# A nanobody against the helical face of an ESAT-6-like protein

A helical surface that mixes greasy side chains with amides and charges poses a double problem: a binder must cover the nonpolar atoms while finding partners for any polar groups it buries. The target here was such a surface on an ESAT-6-like protein from Mycobacteriaceae, and the binder was a 118-residue nanobody.

Target sequence: MSLRVTADELEQHAVFADSVANQLIDRHMKLAGRMTDLLSSGWTGAGADACQAAWDEWNEGFRLMIQGLTDEAQALQLASTAYRNSDTDAATRLHDAGTQL

Starting nanobody: QVQLVETGGGLVQPGGSLKLSCAASGSSDDILVTGWYRQAPGKQRELVATMYFNGNKKSEDSVKGRFTISRDNAKNTVYLQMNSLKPEDTAVYYCNAYFLTSPFPEYWGQGTQVTVSS

The two are predicted to dock like this:
Amino acid sequence: MSLRVTADELEQHAVFADSVANQLIDRHMKLAGRMTDLLSSGWTGAGADACQAAWDEWNEGFRLMIQGLTDEAQALQLASTAYRNSDTDAATRLHDAGTQL
Amino acid sequence: QVQLVETGGGLVQPGGSLKLSCAASGSSDDILVTGWYRQAPGKQRELVATMYFNGNKKSEDSVKGRFTISRDNAKNTVYLQMNSLKPEDTAVYYCNAYFLTSPFPEYWGQGTQVTVSS
């Protein structure tokens, strides 16, 4: 069995990863609004401090997740471009060889 | 700190066009989303168009096909091209920037008035 991937399939996966990142950002914006309201409400004490710390840690993890999705999308796009260029180069070499004959 | 300045508002006839600009200054490298919002008198502020950091964009249904968001990274500026303007588009238009790494994740411009009237 030959395992093969197409440039179009790679691009489709890149678009999907970017779409997931944008959807996660949209949902995060809604959550961040709620968290900002809560943490700026005058709430104080050990519970509020723990909540602030957990929110900060979650945001760092979220940043890394979005960065990872973006990096994956970029890698998939680069691979798609490389596959297209390789197919174009092969077609060009066949054409050149044919005209010399 | 990011500062956002909107320009390009004004008075225009129905069917006309305007192009709004949102220039960001300061530490803008971490902007994840730039949005255009509008607020008509007596109405809640509503999202009009969105530009994500990865270049994806969308316009909301109320303005789809008429308004287009775009970005010039060299100028650190996001635009809203407004075509086929209608009187119901009359509002103050605000740009907004969303950051992930800020203690306060949102910044707003001061707004620019768009008036569509004969």
């Amino acid at each position: 069995m030959s395992l093969r991937v197409t440039a179009d399939e790679l691009e489709q996966h890149a678009v999907f990863a970017d779409s997931v990142a944008n959807q996660l950002i949209d949902r995060h914006m809604k959550l961040a609004g709620r968290m900002t309201d809560l943490l700026s409400s005058g709430w104080t004490g050990a519970g509020a401090d723990a909540c602030q710390a957990a929110w900060d840690e979650w945001n760092e993890g979220f940043r890394l997740m979005i960065q990872g999705l973006t990096d994956e999308a970029q890698a998939l796009q680069l691979a798609s471009t490389a596959y297209r260029n390789s197919d174009t180069d092969a077609a060009t070499r066949l054409h050149d060889a044919g005209t010399q004959l | 700190q990011v500062q956002l300045v909107e320009t390009g508002g004004g008075l225009v006839q129905p069917g006309g066009s305007l192009k709004l600009s949102c220039a960001a200054s300061g530490s803008s490298d971490d902007i994840l989303v730039t949005g255009w919002y509008r607020q008509a008198p007596g109405k809640q502020r509503e999202l009009v168009a969105t530009m994500y950091f990865n270049g994806n964009k969308k316009s909301e249904d109320s303005v789809k096909g008429r308004f287009t968001i775009s970005r010039d990274n060299a100028k650190n500026t996001v635009y809203l091209q407004m075509n086929s303007l209608k009187p119901e588009d009359t509002a103050v238009y605000y740009c907004n920037a969303y950051f992930l790494t800020s203690p306060f994740p949102e910044y707003w411009g001061q707004g620019t008035q768009v008036t569509v009237s004969s």

All complexes were modeled, so both the structures and the binding outcomes are predictions, not measurements. Residues are numbered sequentially along each chain, not by an antibody scheme. Each variant was built on, and compared with, the best design so far, called the incumbent.

## CDR2 and the polar edge

The first swap, N56->S, replaced a CDR2 asparagine that only grazed target D18, S19 and N22. It was predicted to leave the nanobody a stronger binder. The serine hydrogen-bonded to target N22, and binder Y52 gained contact with target I25. The shorter side chain probably placed its polar group better, and this variant became the incumbent.

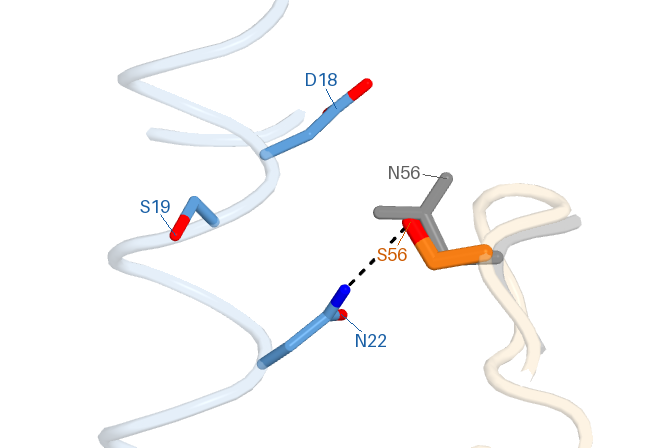
N56->S beside target D18, S19 and N22, with the old side chain gray, the new one orange and target residues blue. These views use one predicted model apiece and draw its polar contacts as dashes; the text counts only contacts that most of the models share.

Y52->D removed a CDR2 tyrosine that lay against target N22, I25 and D26 and hydrogen-bonded to D26. The predicted outcome was a large loss of affinity. No reliable pose emerged. Aspartate lacks the ring and would bring negative charge near target D26, both plausible costs.

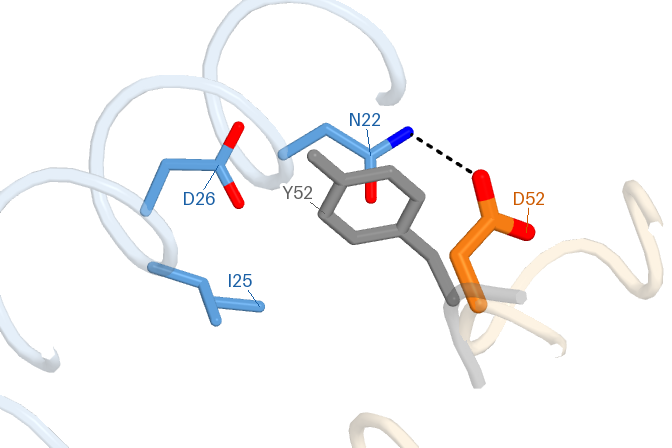
Y52->D with target N22, I25 and D26.

Y52->H exchanged the same tyrosine for a smaller aromatic residue. The modeled interaction lost much of the incumbent's strength, again without a dependable pose. A ring alone was evidently insufficient; tyrosine's length may let it cover target I25 while reaching D26.

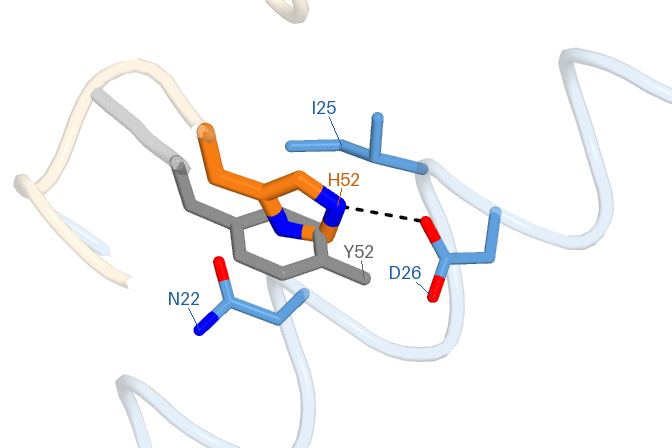
Y52->H with target N22, I25 and D26.

N54->H altered a CDR2 asparagine that hydrogen-bonded to target N22. As a result, predicted affinity was lost. Histidine kept that bond and added contact with target D18, so the contacts did not explain the decline.

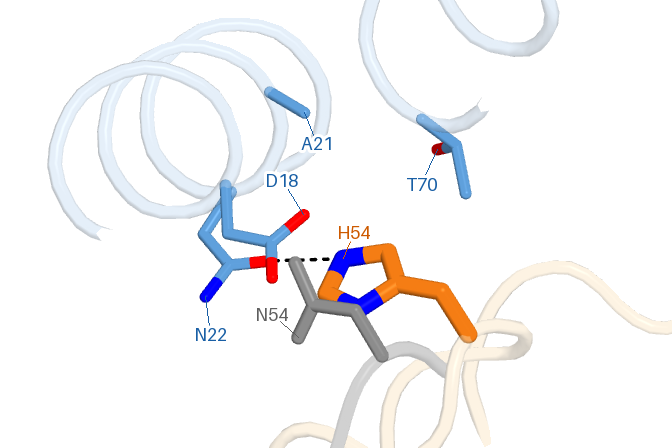
N54->H with target D18, A21, N22 and T70.

L32->K/Y52->L/N54->K changed the CDR1 leucine resting on target I25, along with the tyrosine and asparagine that bonded to target D26 and N22. These swaps were predicted to leave a far weaker binder. The complex could not be modeled with confidence. Losing the tyrosine may have sufficed, though a lysine beside nonpolar I25 could also have hurt.

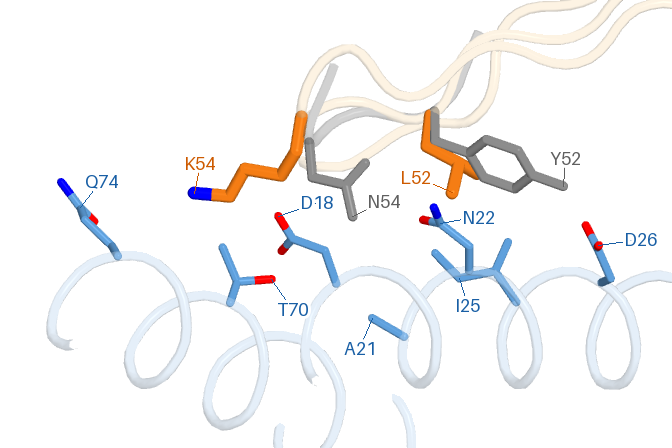
Y52->L/N54->K laid onto the earlier design's pose, with target D18, A21, N22, I25, D26, T70 and Q74.

## CDR3 and the center of the site

S56->P/L100->F replaced the serine bonded to target N22 and a CDR3 leucine that touched target R63. The predicted outcome was a gain of affinity, and both swaps were carried forward. Proline made no lasting contact, while phenylalanine lay against target F62, R63 and I66.

The pose shifted: binder D29 and D30 formed salt bridges with target R63, and binder L32 reached target F62. Binder F53 left target I25, binder K58 lost its salt bridge to target D26, and binder Y98 lost its hydrogen bond to target H28. Broader nonpolar packing and the new charge pairing may have outweighed these losses, but neither swap could be credited alone.

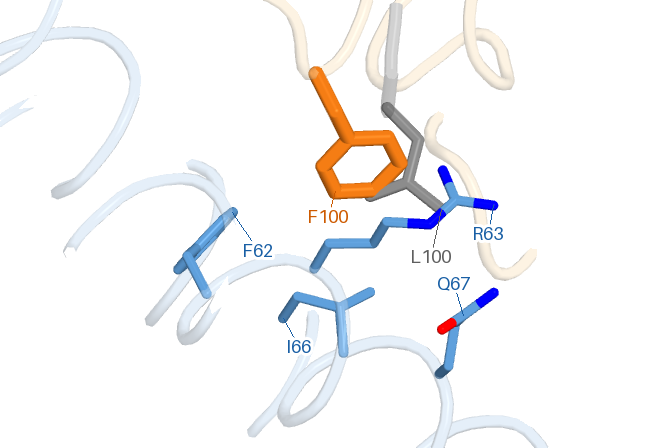
L100->F with target F62, R63, I66 and Q67.

D29->T/S102->T changed a CDR1 aspartate paired with target R63 and a CDR3 serine hydrogen-bonded to target Q52 and D56. The computed interaction lost strength against the incumbent. Binder T29 merely brushed R63, T102 held no stable contact, and binder D30 also lost its salt bridge. Giving up polar links in both loops was the likely cost.

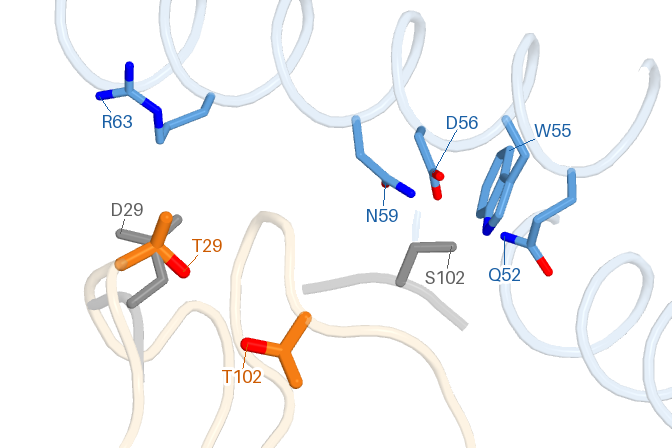
D29->T/S102->T with target Q52, W55, D56, N59 and R63.

F100->I replaced the ring lying on target F62, R63 and I66. As a result, predicted affinity fell sharply. The pose moved, and isoleucine touched target H28, N59, F62 and R63 but not I66. Binder D29, L32 and Y52 lost their contacts with target R63, F62 and I25, respectively. In this setting, the ring had apparently supported packing well beyond its own position.

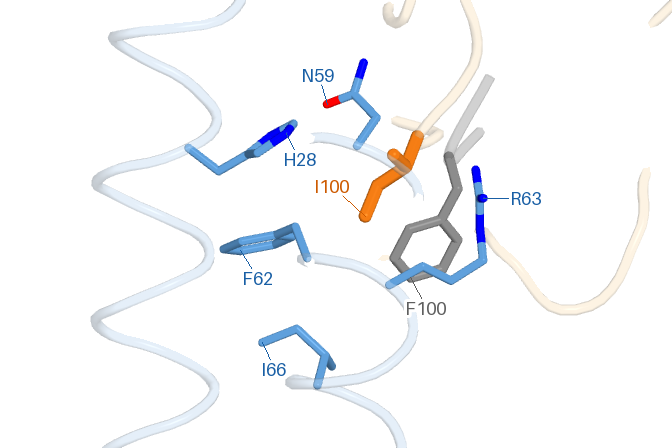
F100->I with target H28, N59, F62, R63 and I66.

Y98->F/F100->I/P103->R combined that swap with changes to a tyrosine touching target M29 and a proline with no regular partner. The three were predicted to leave a stronger binder, and all entered the incumbent. Binder F98 covered target M29 and A32, I100 met target F62 and R63, and R103 grazed target T36. Binder L32 gained target H28 and binder P105 gained target T36, although binder D29 lost its salt bridge and binder F104 left target M29 and A32.

Thus a swap that was costly alone was accommodated in new company. Removing the hydroxyl at binder position 98 may have let the ring settle on nonpolar surface, but the arginine's share could not be separated.

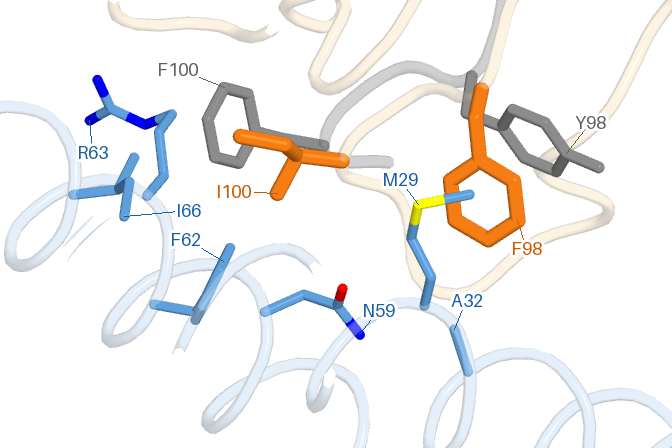
Y98->F/F100->I with target M29, A32, N59, F62, R63 and I66.

## The nonpolar patch and its rim

F53->V shrank a CDR2 ring that rested on target I66, Q67 and T70. The predicted outcome was essentially no change in affinity, and the incumbent stayed. Valine only skimmed target I25 and I66, and binder L32 lost target H28. The ring's contacts apparently contributed little net strength.

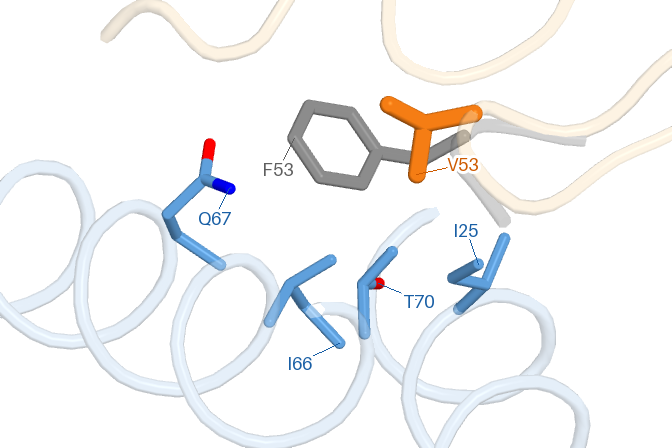
F53->V with target I25, I66, Q67 and T70.

L32->E/F98->Y/I100->V altered the leucine on target I25, H28 and F62, the phenylalanine on target M29 and A32, and the isoleucine on target F62 and R63. The modeled interaction lost a great deal of strength. No credible pose was found. Adding a charge and a hydroxyl while trimming a side chain probably suited this greasy patch poorly.

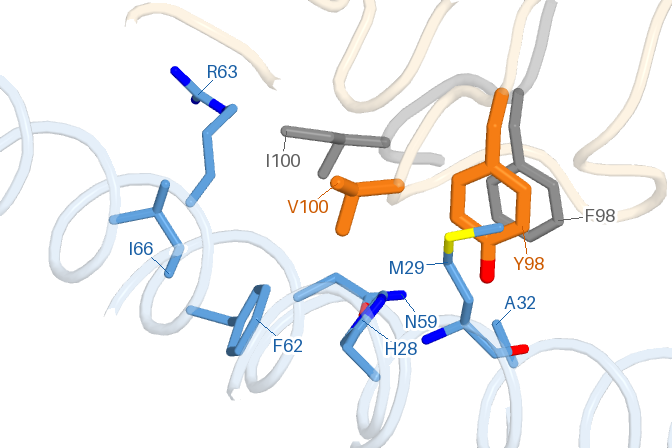
F98->Y/I100->V with target H28, M29, A32, N59, F62, R63 and I66.

P56->S/F99->D/T101->S changed two binder residues without steady partners and a threonine that brushed target W55 and N59. As a result, affinity was predicted to drop. Binder S56 bonded to target N22, while D99 and S101 made no persistent contact. Binder F98 and I100 gained target H28, but binder L32 lost both H28 and F62. The swaps may have disturbed packing indirectly, through loop shape.

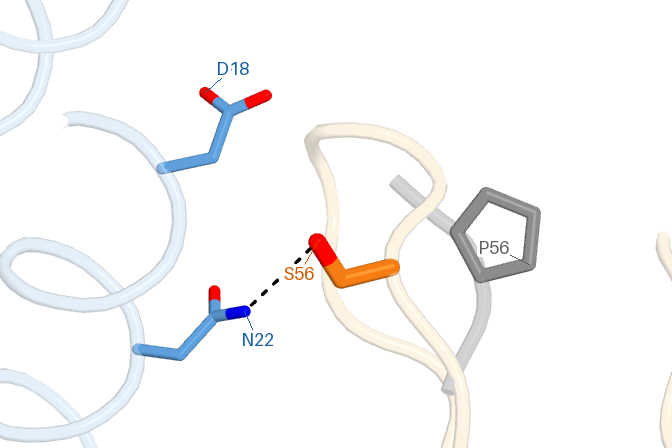
P56->S with target D18 and N22.

F98->V alone removed the ring covering target M29 and A32. Swapping in valine was predicted to leave a far weaker binder, with no trustworthy pose. Since tyrosine had served here in earlier designs, aromatic size and reach seemed to matter beyond simple hydrophobicity.

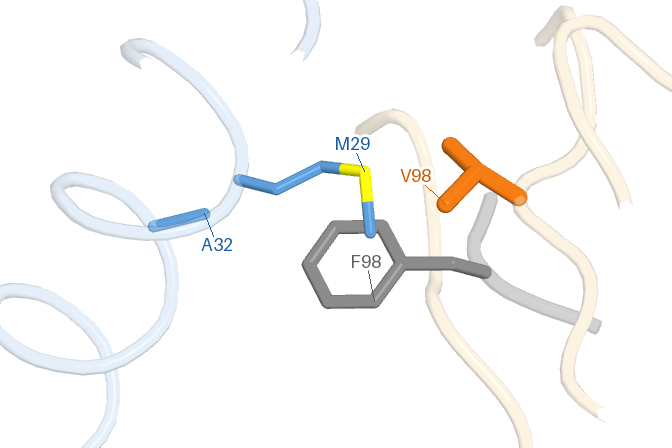
F98->V with target M29 and A32.

P56->S/F104->P/E106->D replaced a CDR3 phenylalanine on target T36 and two binder residues lacking stable contacts. The predicted outcome was a loss of affinity. Binder S56 bonded to target N22 and binder R103 formed a salt bridge with target D56, while P104 and D106 had no steady partners. Binder S102 lost its bond to D56, and binder L32 and N54 left target H28 and T70. The new polar links apparently could not repay these losses.

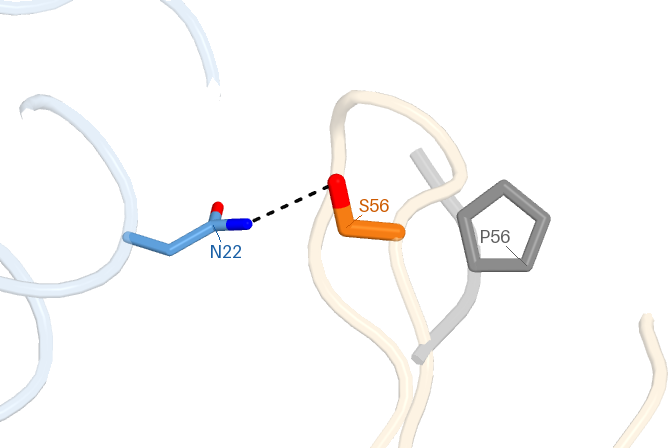
P56->S with target N22.

F98->Y/I100->L changed the residues lying on target M29 and A32 and on target F62 and R63. The computed interaction was far weaker than the incumbent's, and no convincing pose remained. Both incoming residues had been present in the starting nanobody, so their fit presumably depended on the rest of the design, which now included P56 and R103.

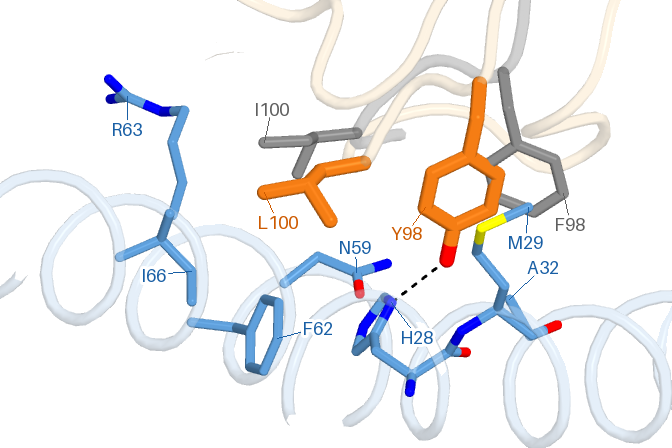
F98->Y/I100->L with target H28, M29, A32, N59, F62, R63 and I66.

D29->S/P56->S replaced two binder residues that had no lasting target contact in the incumbent. As a result, much predicted affinity was lost. Binder S29 found no partner, S56 bonded to target N22, and the backbone of binder I100 bonded to target R63. Binder L32 and P105 left target H28 and T36. These modest changes did not explain so large a fall.

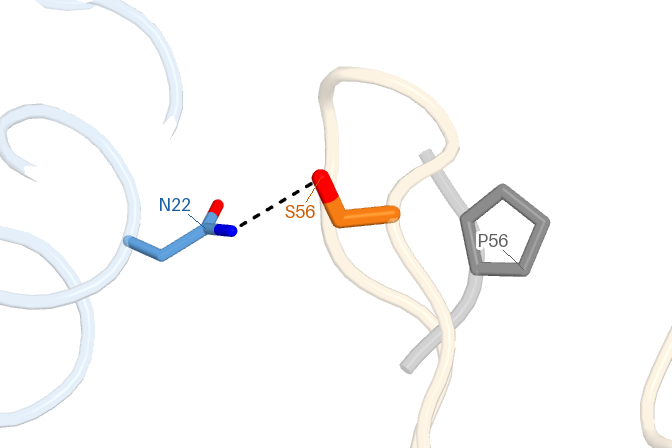
P56->S with target N22.

V33->L/Y52->M/S102->Y changed the CDR1 valine on target M29, the tyrosine spanning target N22, I25 and D26, and the serine that touched target W55 and bonded to D56. The swaps were predicted to leave a much weaker binder. The pose could not be assigned reliably. Methionine cannot reproduce the tyrosine's hydrogen bond, and the two enlarged side chains may have crowded the interface.

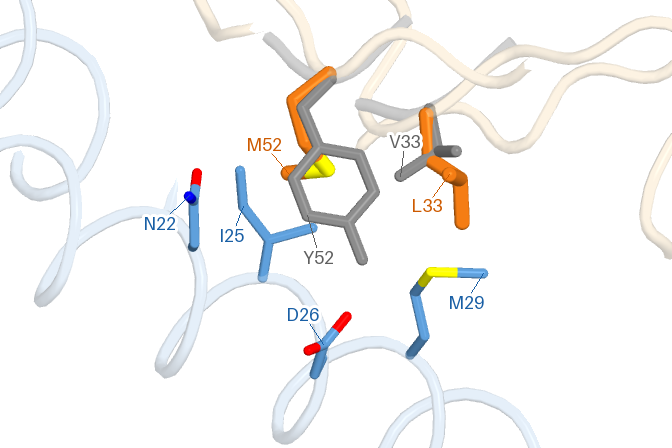
V33->L/Y52->M laid onto the earlier design's pose, with target N22, I25, D26 and M29.

## What this target wants

The best design overall carried N56->P/Y98->F/L100->I/P103->R relative to the start. It was predicted to bind far more strongly than the starting nanobody, with a confidently modeled interface.

Final nanobody: QVQLVETGGGLVQPGGSLKLSCAASGSSDDILVTGWYRQAPGKQRELVATMYFNGPKKSEDSVKGRFTISRDNAKNTVYLQMNSLKPEDTAVYYCNAFFITSRFPEYWGQGTQVTVSS

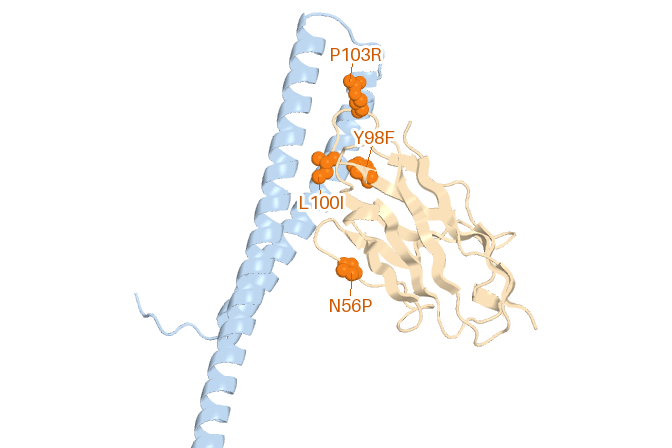
The whole final complex, with the target pale blue, the binder pale orange and side chains that differ from the start shown as orange spheres.

The predictions favored tyrosine at binder position 52, covering target I25 and bonding to D26, and an aromatic ring at 98, phenylalanine in the final setting, over target M29 and A32. Nonpolar binder L32, V33 and I100 completed the center against target I25, H28, M29, F62 and R63. Position 100 needed judging with its neighbors: phenylalanine was preferred beside binder Y98 and P103, while isoleucine worked beside F98 and R103.

At the rim, the favored designs kept small polar side chains, with binder N54 bonding to target N22 and binder S102 to target D56. Binder D30 lay against target R63, and binder F104 and P105 covered target T36. Binder position 53 tolerated a smaller side chain.

The predictions argued against replacing binder Y52 or shrinking the ring at 98 and, less directly, against putting charge at 32. They also discouraged trading away packing for an extra polar bond: every variant that returned serine to binder position 56 regained the bond to target N22, yet, with its accompanying swaps, lost contact between binder L32 and target H28 and was predicted to bind more weakly.